The target is a TetR family transcriptional regulator from Pseudomonas.

Target sequence: MRDKATALRNQMVDVMERFANENPGIPAQVLMAGLGELVVQFSVSQVGPGMTIRFLDDLREAVQRLGQAH

Starting minibinder: PPSDSPLFRLPPGITQEMVLSLVIVYVMKFFIDFIEETARENGFDISEEIEELRRLWREMKEAYERGDYDRVWDIADEIEELIEEVKKRWRRWQ

The predicted pose of the binder on its target:
């Protein structure tokens, strides 16, 4: 499981870096919107909007935990 | 590994391993909740499997809190194996 999650993350980072290099000065909000749309659309497609809200709440908690520990 | 990316640079003291391991902890919490709700809505009784999944998840979270990320991913593999067994039972039950 870890190896595939890492490989996917690395491939997505490579795509994002190439896109940013091809579009110098691109606003961070544009990059966030593209990534955010994919997360939301994929989750809604897999589990529906109600469960997607619960997923996003779980991610919010994860970020809060990360900030508290550091 | 592209952990050095300027777009994805992390603050000092936070590593890619820490972030990825934290995310899998909360992704697994979500999938356990989703499986429980889906089974309940369809009258498929998996109470024993849910109890074991939540026990594993609590152990996974505790391992993360200790910084034992290898243990986090070992438990993630156990959770996935149990989820696959639930999926197989579901397919036969239908």
């Amino acid at each position: 499981m870890r190896d595939k999650a890492t490989a996917l993350r690395n491939q997505m980072v490579d795509v994002m870096e190439r896109f940013a290099n091809e579009n110098p000065g691109i606003p961070a909000q544009v990059l966030m919107a593209g990534l955010g749309e994919l997360v939301v659309q994929f989750s809604v497609s897999q589990v529906g909007p109600g469960m997607t809200i619960r997923f996003l709440d779980d991610l919010r908690e994860a970020v809060q935990r990360l900030g508290q520990a550091h | 590994p592209p952990s050095d990316s300027p777009l994805f640079r992390l603050p000092p003291g936070i590593t890619q391993e820490m972030v990825l391991s934290l995310v899998i902890v909360y992704v697994m919490k979500f999938f356990i909740d989703f499986i429980e709700e889906t089974a309940r809505e369809n009258g498929f009784d998996i109470s024993e499997e849910i109890e074991e999944l939540r026990r594993l998840w609590r152990e996974m979270k505790e391992a993360y809190e200790r910084g034992d990320y290898d243990r986090v991913w070992d438990i993630a593999d156990e959770i996935e194996e149990l989820i696959e067994e639930v999926k197989k039972r579901w397919r036969r039950w239908q």

All structures and outcomes here were computed rather than measured, so real binding may differ.

The first step introduced E65Y into the binder, and predicted binding did not shift. E65 in helix 2 had formed a salt bridge with the target's R65. Tyrosine instead hydrogen-bonded to that arginine and lay against it, apparently an even trade. The starting design remained the template, meaning the best design so far, on which each step was built.

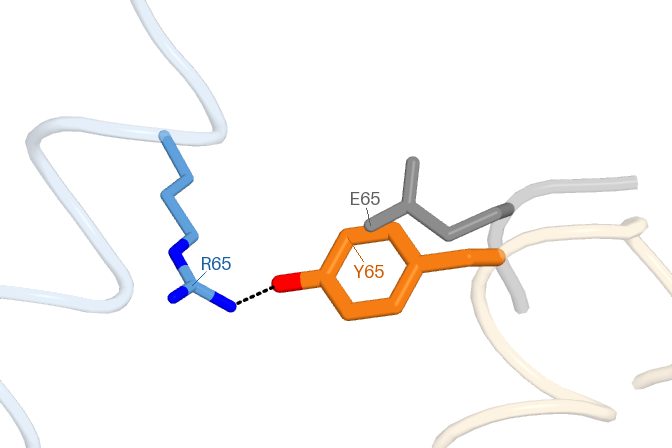
E65Y beside target R65, with the old side chain in gray, the new one in orange and the target in blue. Throughout, dashed lines are the polar contacts of just the one model drawn; the text follows the consensus of the predictions, so the two can differ.

For the L7V variant, modelled binding was on par with the template's. L7, in the binder's opening loop, had rested on target M16 and E17, while the shorter valine only grazed target A20 and L31. The leucine's contacts seemed dispensable, but the replacement was not kept.

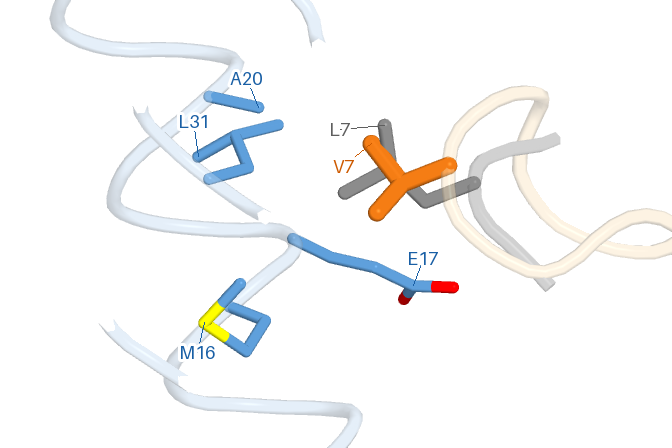
L7V with target M16, E17, A20 and L31.

The S5I/W73E variant was predicted to bind less strongly, and it could not be placed reliably on the target. Binder S5 had hydrogen-bonded to target E17, and W73 in helix 3 had covered target M1 and R2. Isoleucine has no hydroxyl and glutamate no broad ring, so either loss could have been responsible.

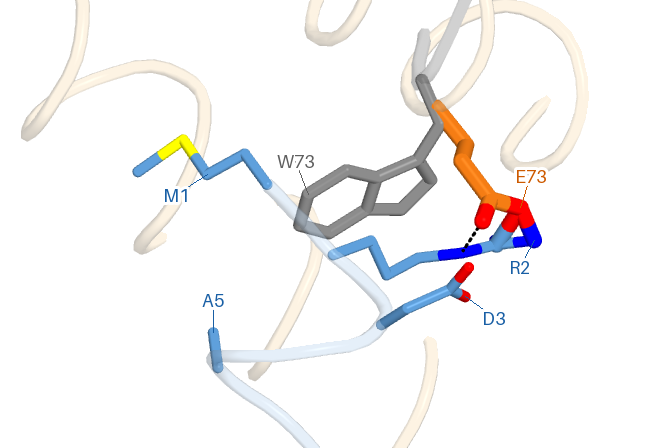
W73E with target M1, R2, D3 and A5.

Introducing F34V/E37A into helix 1 left predicted binding about where it was. Valine kept the phenylalanine's contacts with target V47 and M51, while alanine gave up the salt bridge to target R54. That bridge appeared inessential, though the pair was not adopted.

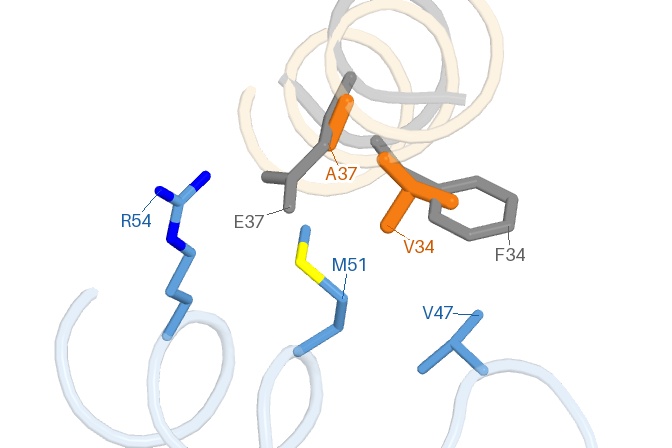
F34V/E37A with target V47, M51 and R54.

With F34N/W73L, computed binding was far weaker than the template's, and no dependable bound arrangement emerged. Polar asparagine is a poor match for the target's greasy V47 and M51, and leucine offers less surface than tryptophan to target M1 and R2. Both were plausible causes.

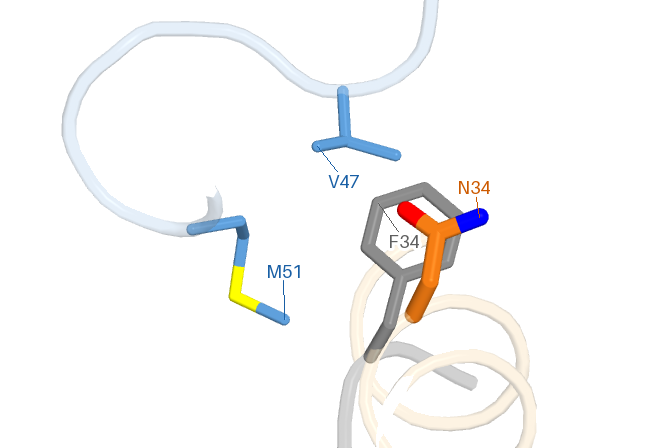
F34N with target V47 and M51.

The P6E/F8G variant was expected to bind less strongly, and its position on the target was uncertain. Binder P6 had only brushed target E17, but F8 had sat against V13 and M16. Glycine removed that ring, glutamate may have repelled E17, and both could have loosened the loop.

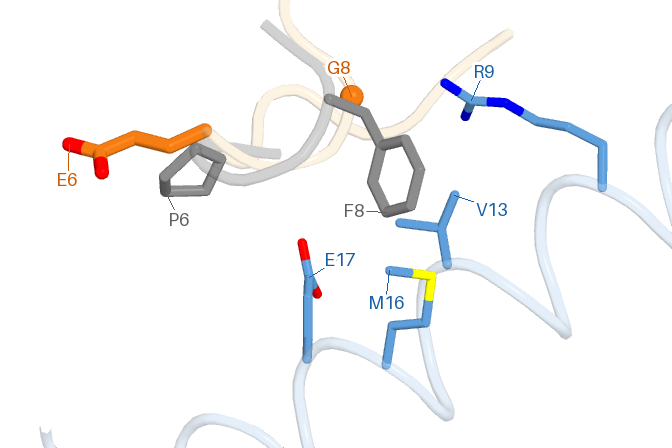
P6E/F8G with target R9, V13, M16 and E17.

Introducing K61L improved predicted binding. The binder's K61 in helix 2 had held a positive charge close to target R65. Leucine nestled against the arginine instead, and binder L22 gained contact with it too. Swapping repulsion for nonpolar contact was the likely benefit, and this became the template.

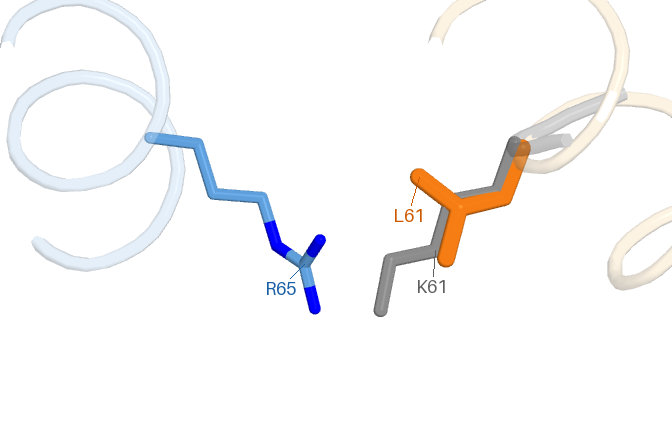
K61L beside target R65.

The L22D variant's modelled binding was far weaker than the new template's, with no trustworthy placement. L22 in helix 1 had lain against target A62, R65 and L66. Although aspartate can pair with arginine, burying a charge against this largely nonpolar patch was probably too costly.

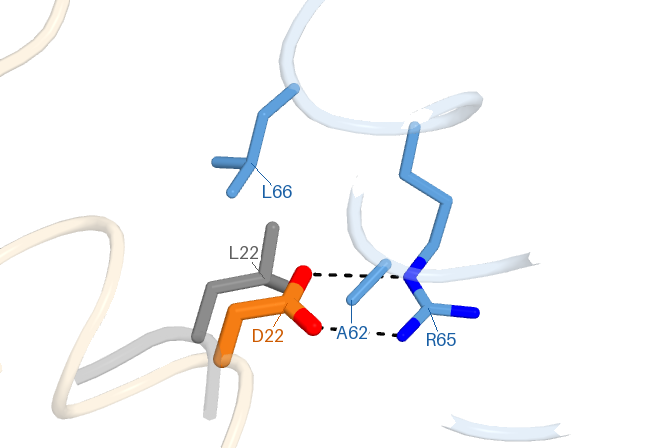
L22D with target A62, R65 and L66.

Y26L was predicted to bind far less strongly, and it too lacked a reliable bound structure. The binder's tyrosine had stretched across target D58, E61 and A62 and hydrogen-bonded to R65. Leucine has neither that reach nor a hydroxyl, which suggested that Y26 was an anchor.

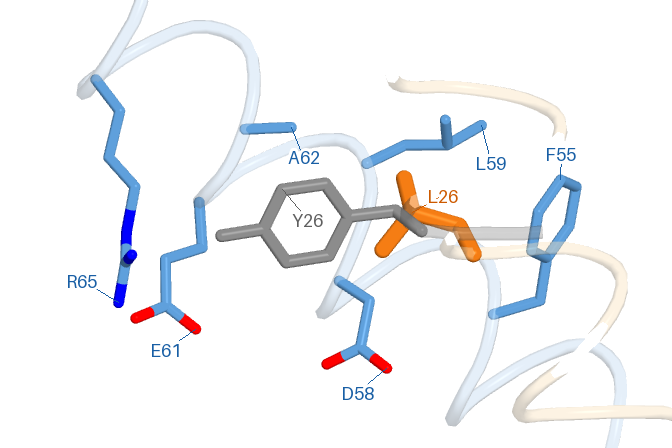
Y26L with target F55, D58, L59, E61, A62 and R65.

Making the E65D replacement brought a gain in predicted binding. Both acids formed a salt bridge with target R65, so the contacts did not explain the difference. Perhaps the shorter, less flexible aspartate held its charge in a better spot. It joined L61 in the template.

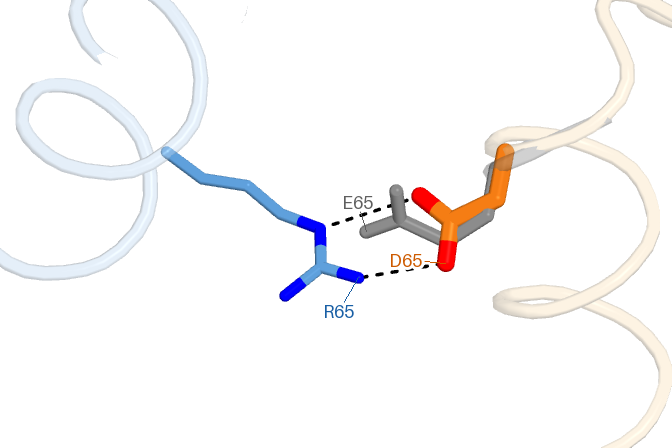
E65D beside target R65.

For F8K/L20F/F34I, computed binding fell far below the template's. Lysine traded the ring's contacts with target V13 and M16 for a salt bridge to E17. F20 touched target A5 and T6 as leucine had. I34 kept target M51 but lost V47, as did binder F30. Thinner nonpolar contact at two sites was a plausible cause, though no single replacement could be blamed.

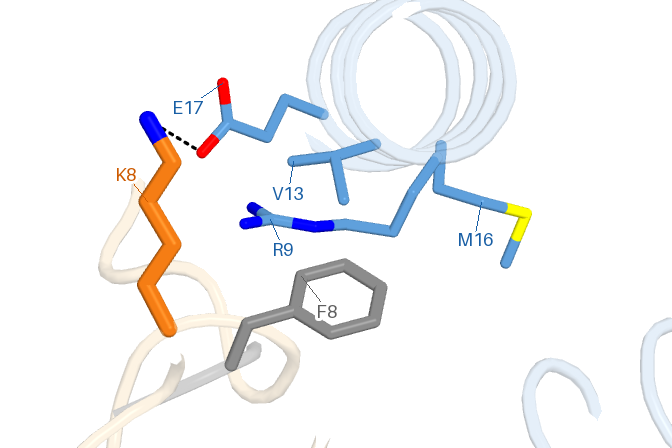
F8K with target R9, V13, M16 and E17.

The L7Q/F8W/L22I variant was expected to bind about as strongly as the template, and it was set aside. Q7 left target M16 and E17 and only skimmed A20 and L31. W8 retained target V13 and M16 and added E17, while I22 preserved the leucine's contacts. Unlike glycine or lysine, tryptophan kept an aromatic ring at binder position 8, which may be why it was tolerated.

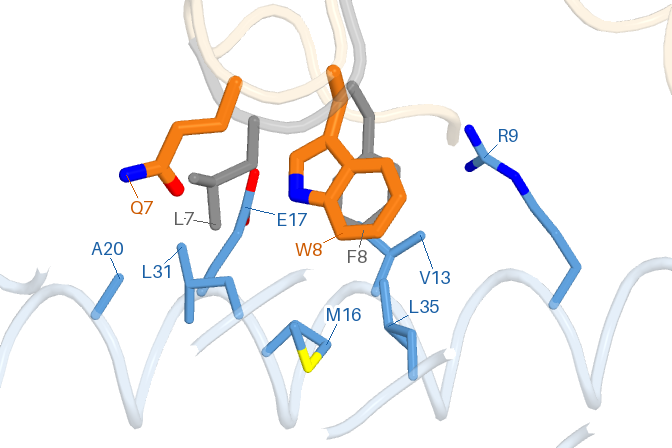
L7Q/F8W with nearby target residues, including V13, M16, E17, A20 and L31.

Introducing L20Q/L22A strengthened predicted binding. Where L20 had simply leaned on target A5 and T6, glutamine hydrogen-bonded to R2 and T6. A22 kept only target L66 among the leucine's partners. Elsewhere, binder Y64 came against target R65, while binder V27 lost target F55. The hydrogen bonds may have helped, but neither replacement was tested alone. Both were carried forward, and position 22 evidently did not need bulk in this setting.

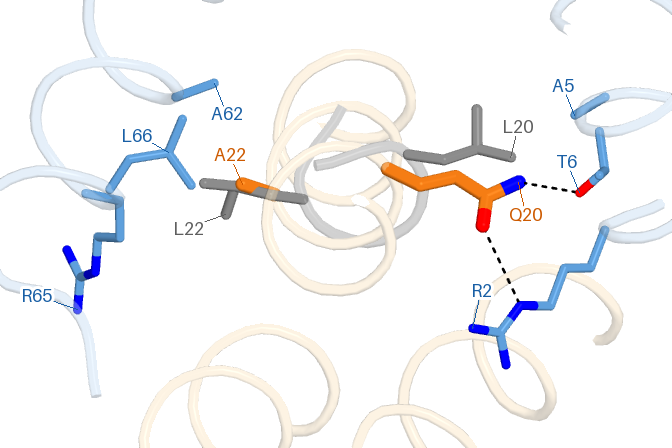
L20Q/L22A with target R2, A5, T6, A62, R65 and L66.

With E80D/E84Q/K88R, all in helix 3, modelled binding matched the template's. D80 touched target M1 as glutamate had, and binder positions 84 and 88 had no lasting target contact before or after. The template stayed unchanged.

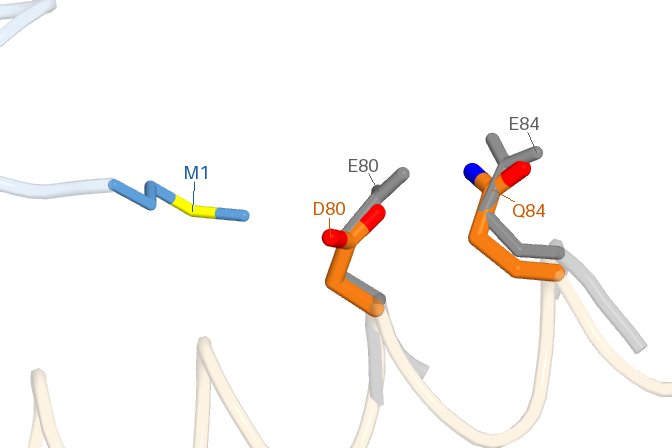
E80D/E84Q with target M1.

S21T/E84Q/E85K was predicted to bind about as strongly as the template, and was not retained. Threonine lost the faint contact that binder S21 had made with target R2. Binder positions 84 and 85 stayed clear of the target, which probably explained why even a charge reversal passed unnoticed.

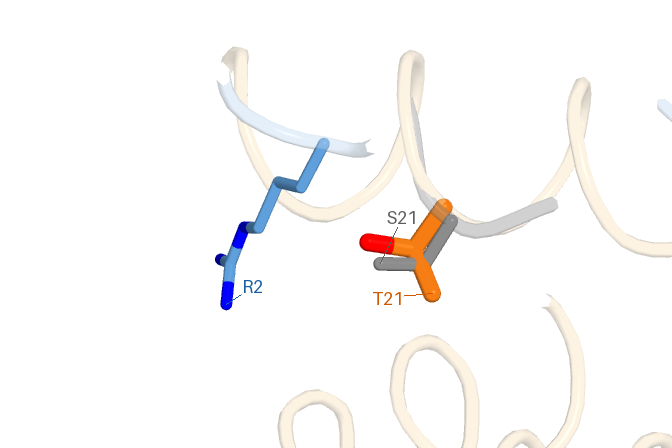
S21T near target R2.

Introducing E80D alone produced no real shift in predicted binding. Either acid rested against target M1, so side-chain length seemed to matter little here. The template kept E80.

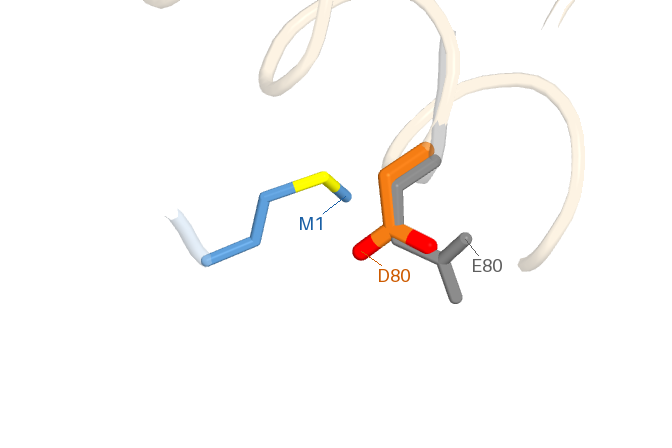
E80D beside target M1.

The D65R variant's computed binding was weaker than the template's. The salt bridge to target R65 gave way to two positive charges side by side, and binder A22 shifted from target L66 to A62. Repulsion was the likely cause, since both acids and neutral tyrosine had been acceptable at this position.

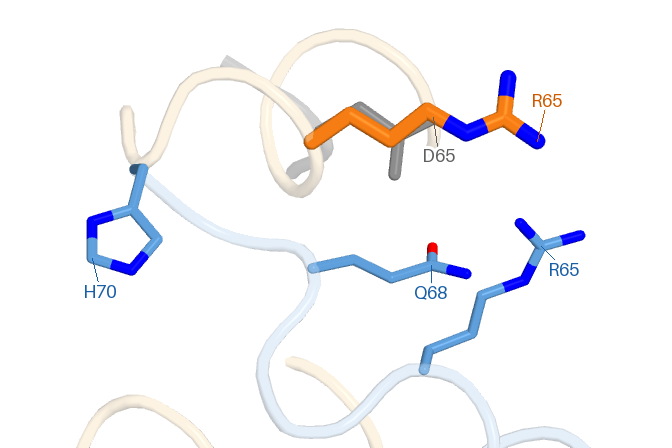
D65R with target R65, Q68 and H70.

The Q16D/Y64F/E80D variant was predicted to bind more strongly, and it became the template. D16 gave up the glutamine's contact with target R9, F64 lay against target R65 as tyrosine had, and D80 stayed on target M1. Binder P2, L7 and I14 picked up contacts with target R9, A20 and H70, respectively, so the opening loop may have settled better. Because E80D alone had been neutral, the other replacements were the likelier contributors, though their effects could not be separated.

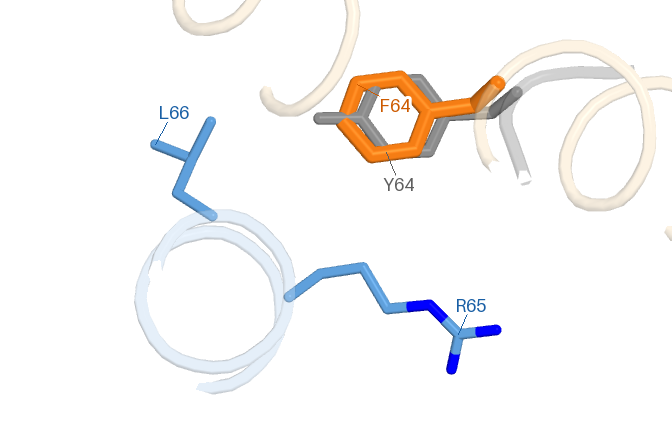
Y64F with target R65 and L66.

That variant was the best design overall, carrying Q16D/L20Q/L22A/K61L/Y64F/E65D/E80D. Its interface was modelled with confidence, and its predicted binding was far better than the starting design's.

Final minibinder: PPSDSPLFRLPPGITDEMVQSAVIVYVMKFFIDFIEETARENGFDISEEIEELRRLWREMLEAFDRGDYDRVWDIADEIDELIEEVKKRWRRWQ

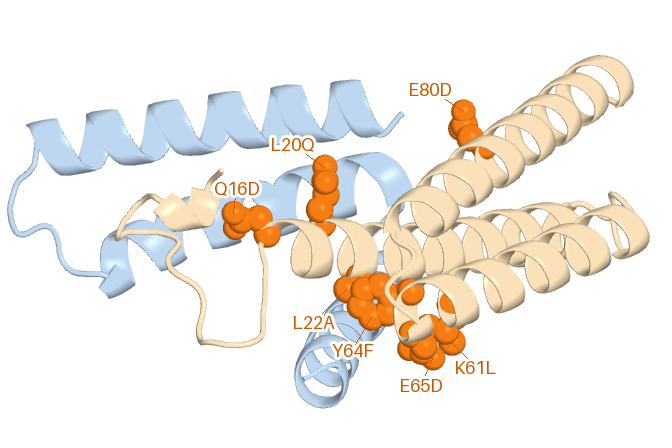
The final complex, with the target in pale blue, the binder in pale orange and side chains that differ from the start as orange spheres.

For this target, the predictions favored surrounding its R65 with compatible binder side chains: nonpolar leucine at 61, an acid at 65, preferably aspartate, and aromatic rings at 26 and 64. Positive charge at 61 or 65 was disfavored, as was replacing Y26 with leucine. Binder position 22, facing target L66, accepted nonpolar residues as small as alanine but not aspartate, and the best design paired A22 with a glutamine at 20 that hydrogen-bonded to target T6.

Elsewhere, the predictions favored an aromatic residue at binder position 8 against target V13 and M16, and nonpolar cover for target V47 and M51 from binder F30 and a phenylalanine or valine at 34. Binder W73, over target M1 and R2, looked worth keeping. The evidence for these positions was less direct, since they changed only alongside others, and binder F30 was never varied. Binder positions 7, 37 and 80 appeared forgiving, while 84, 85 and 88 lay outside the interface and offered no predicted gain.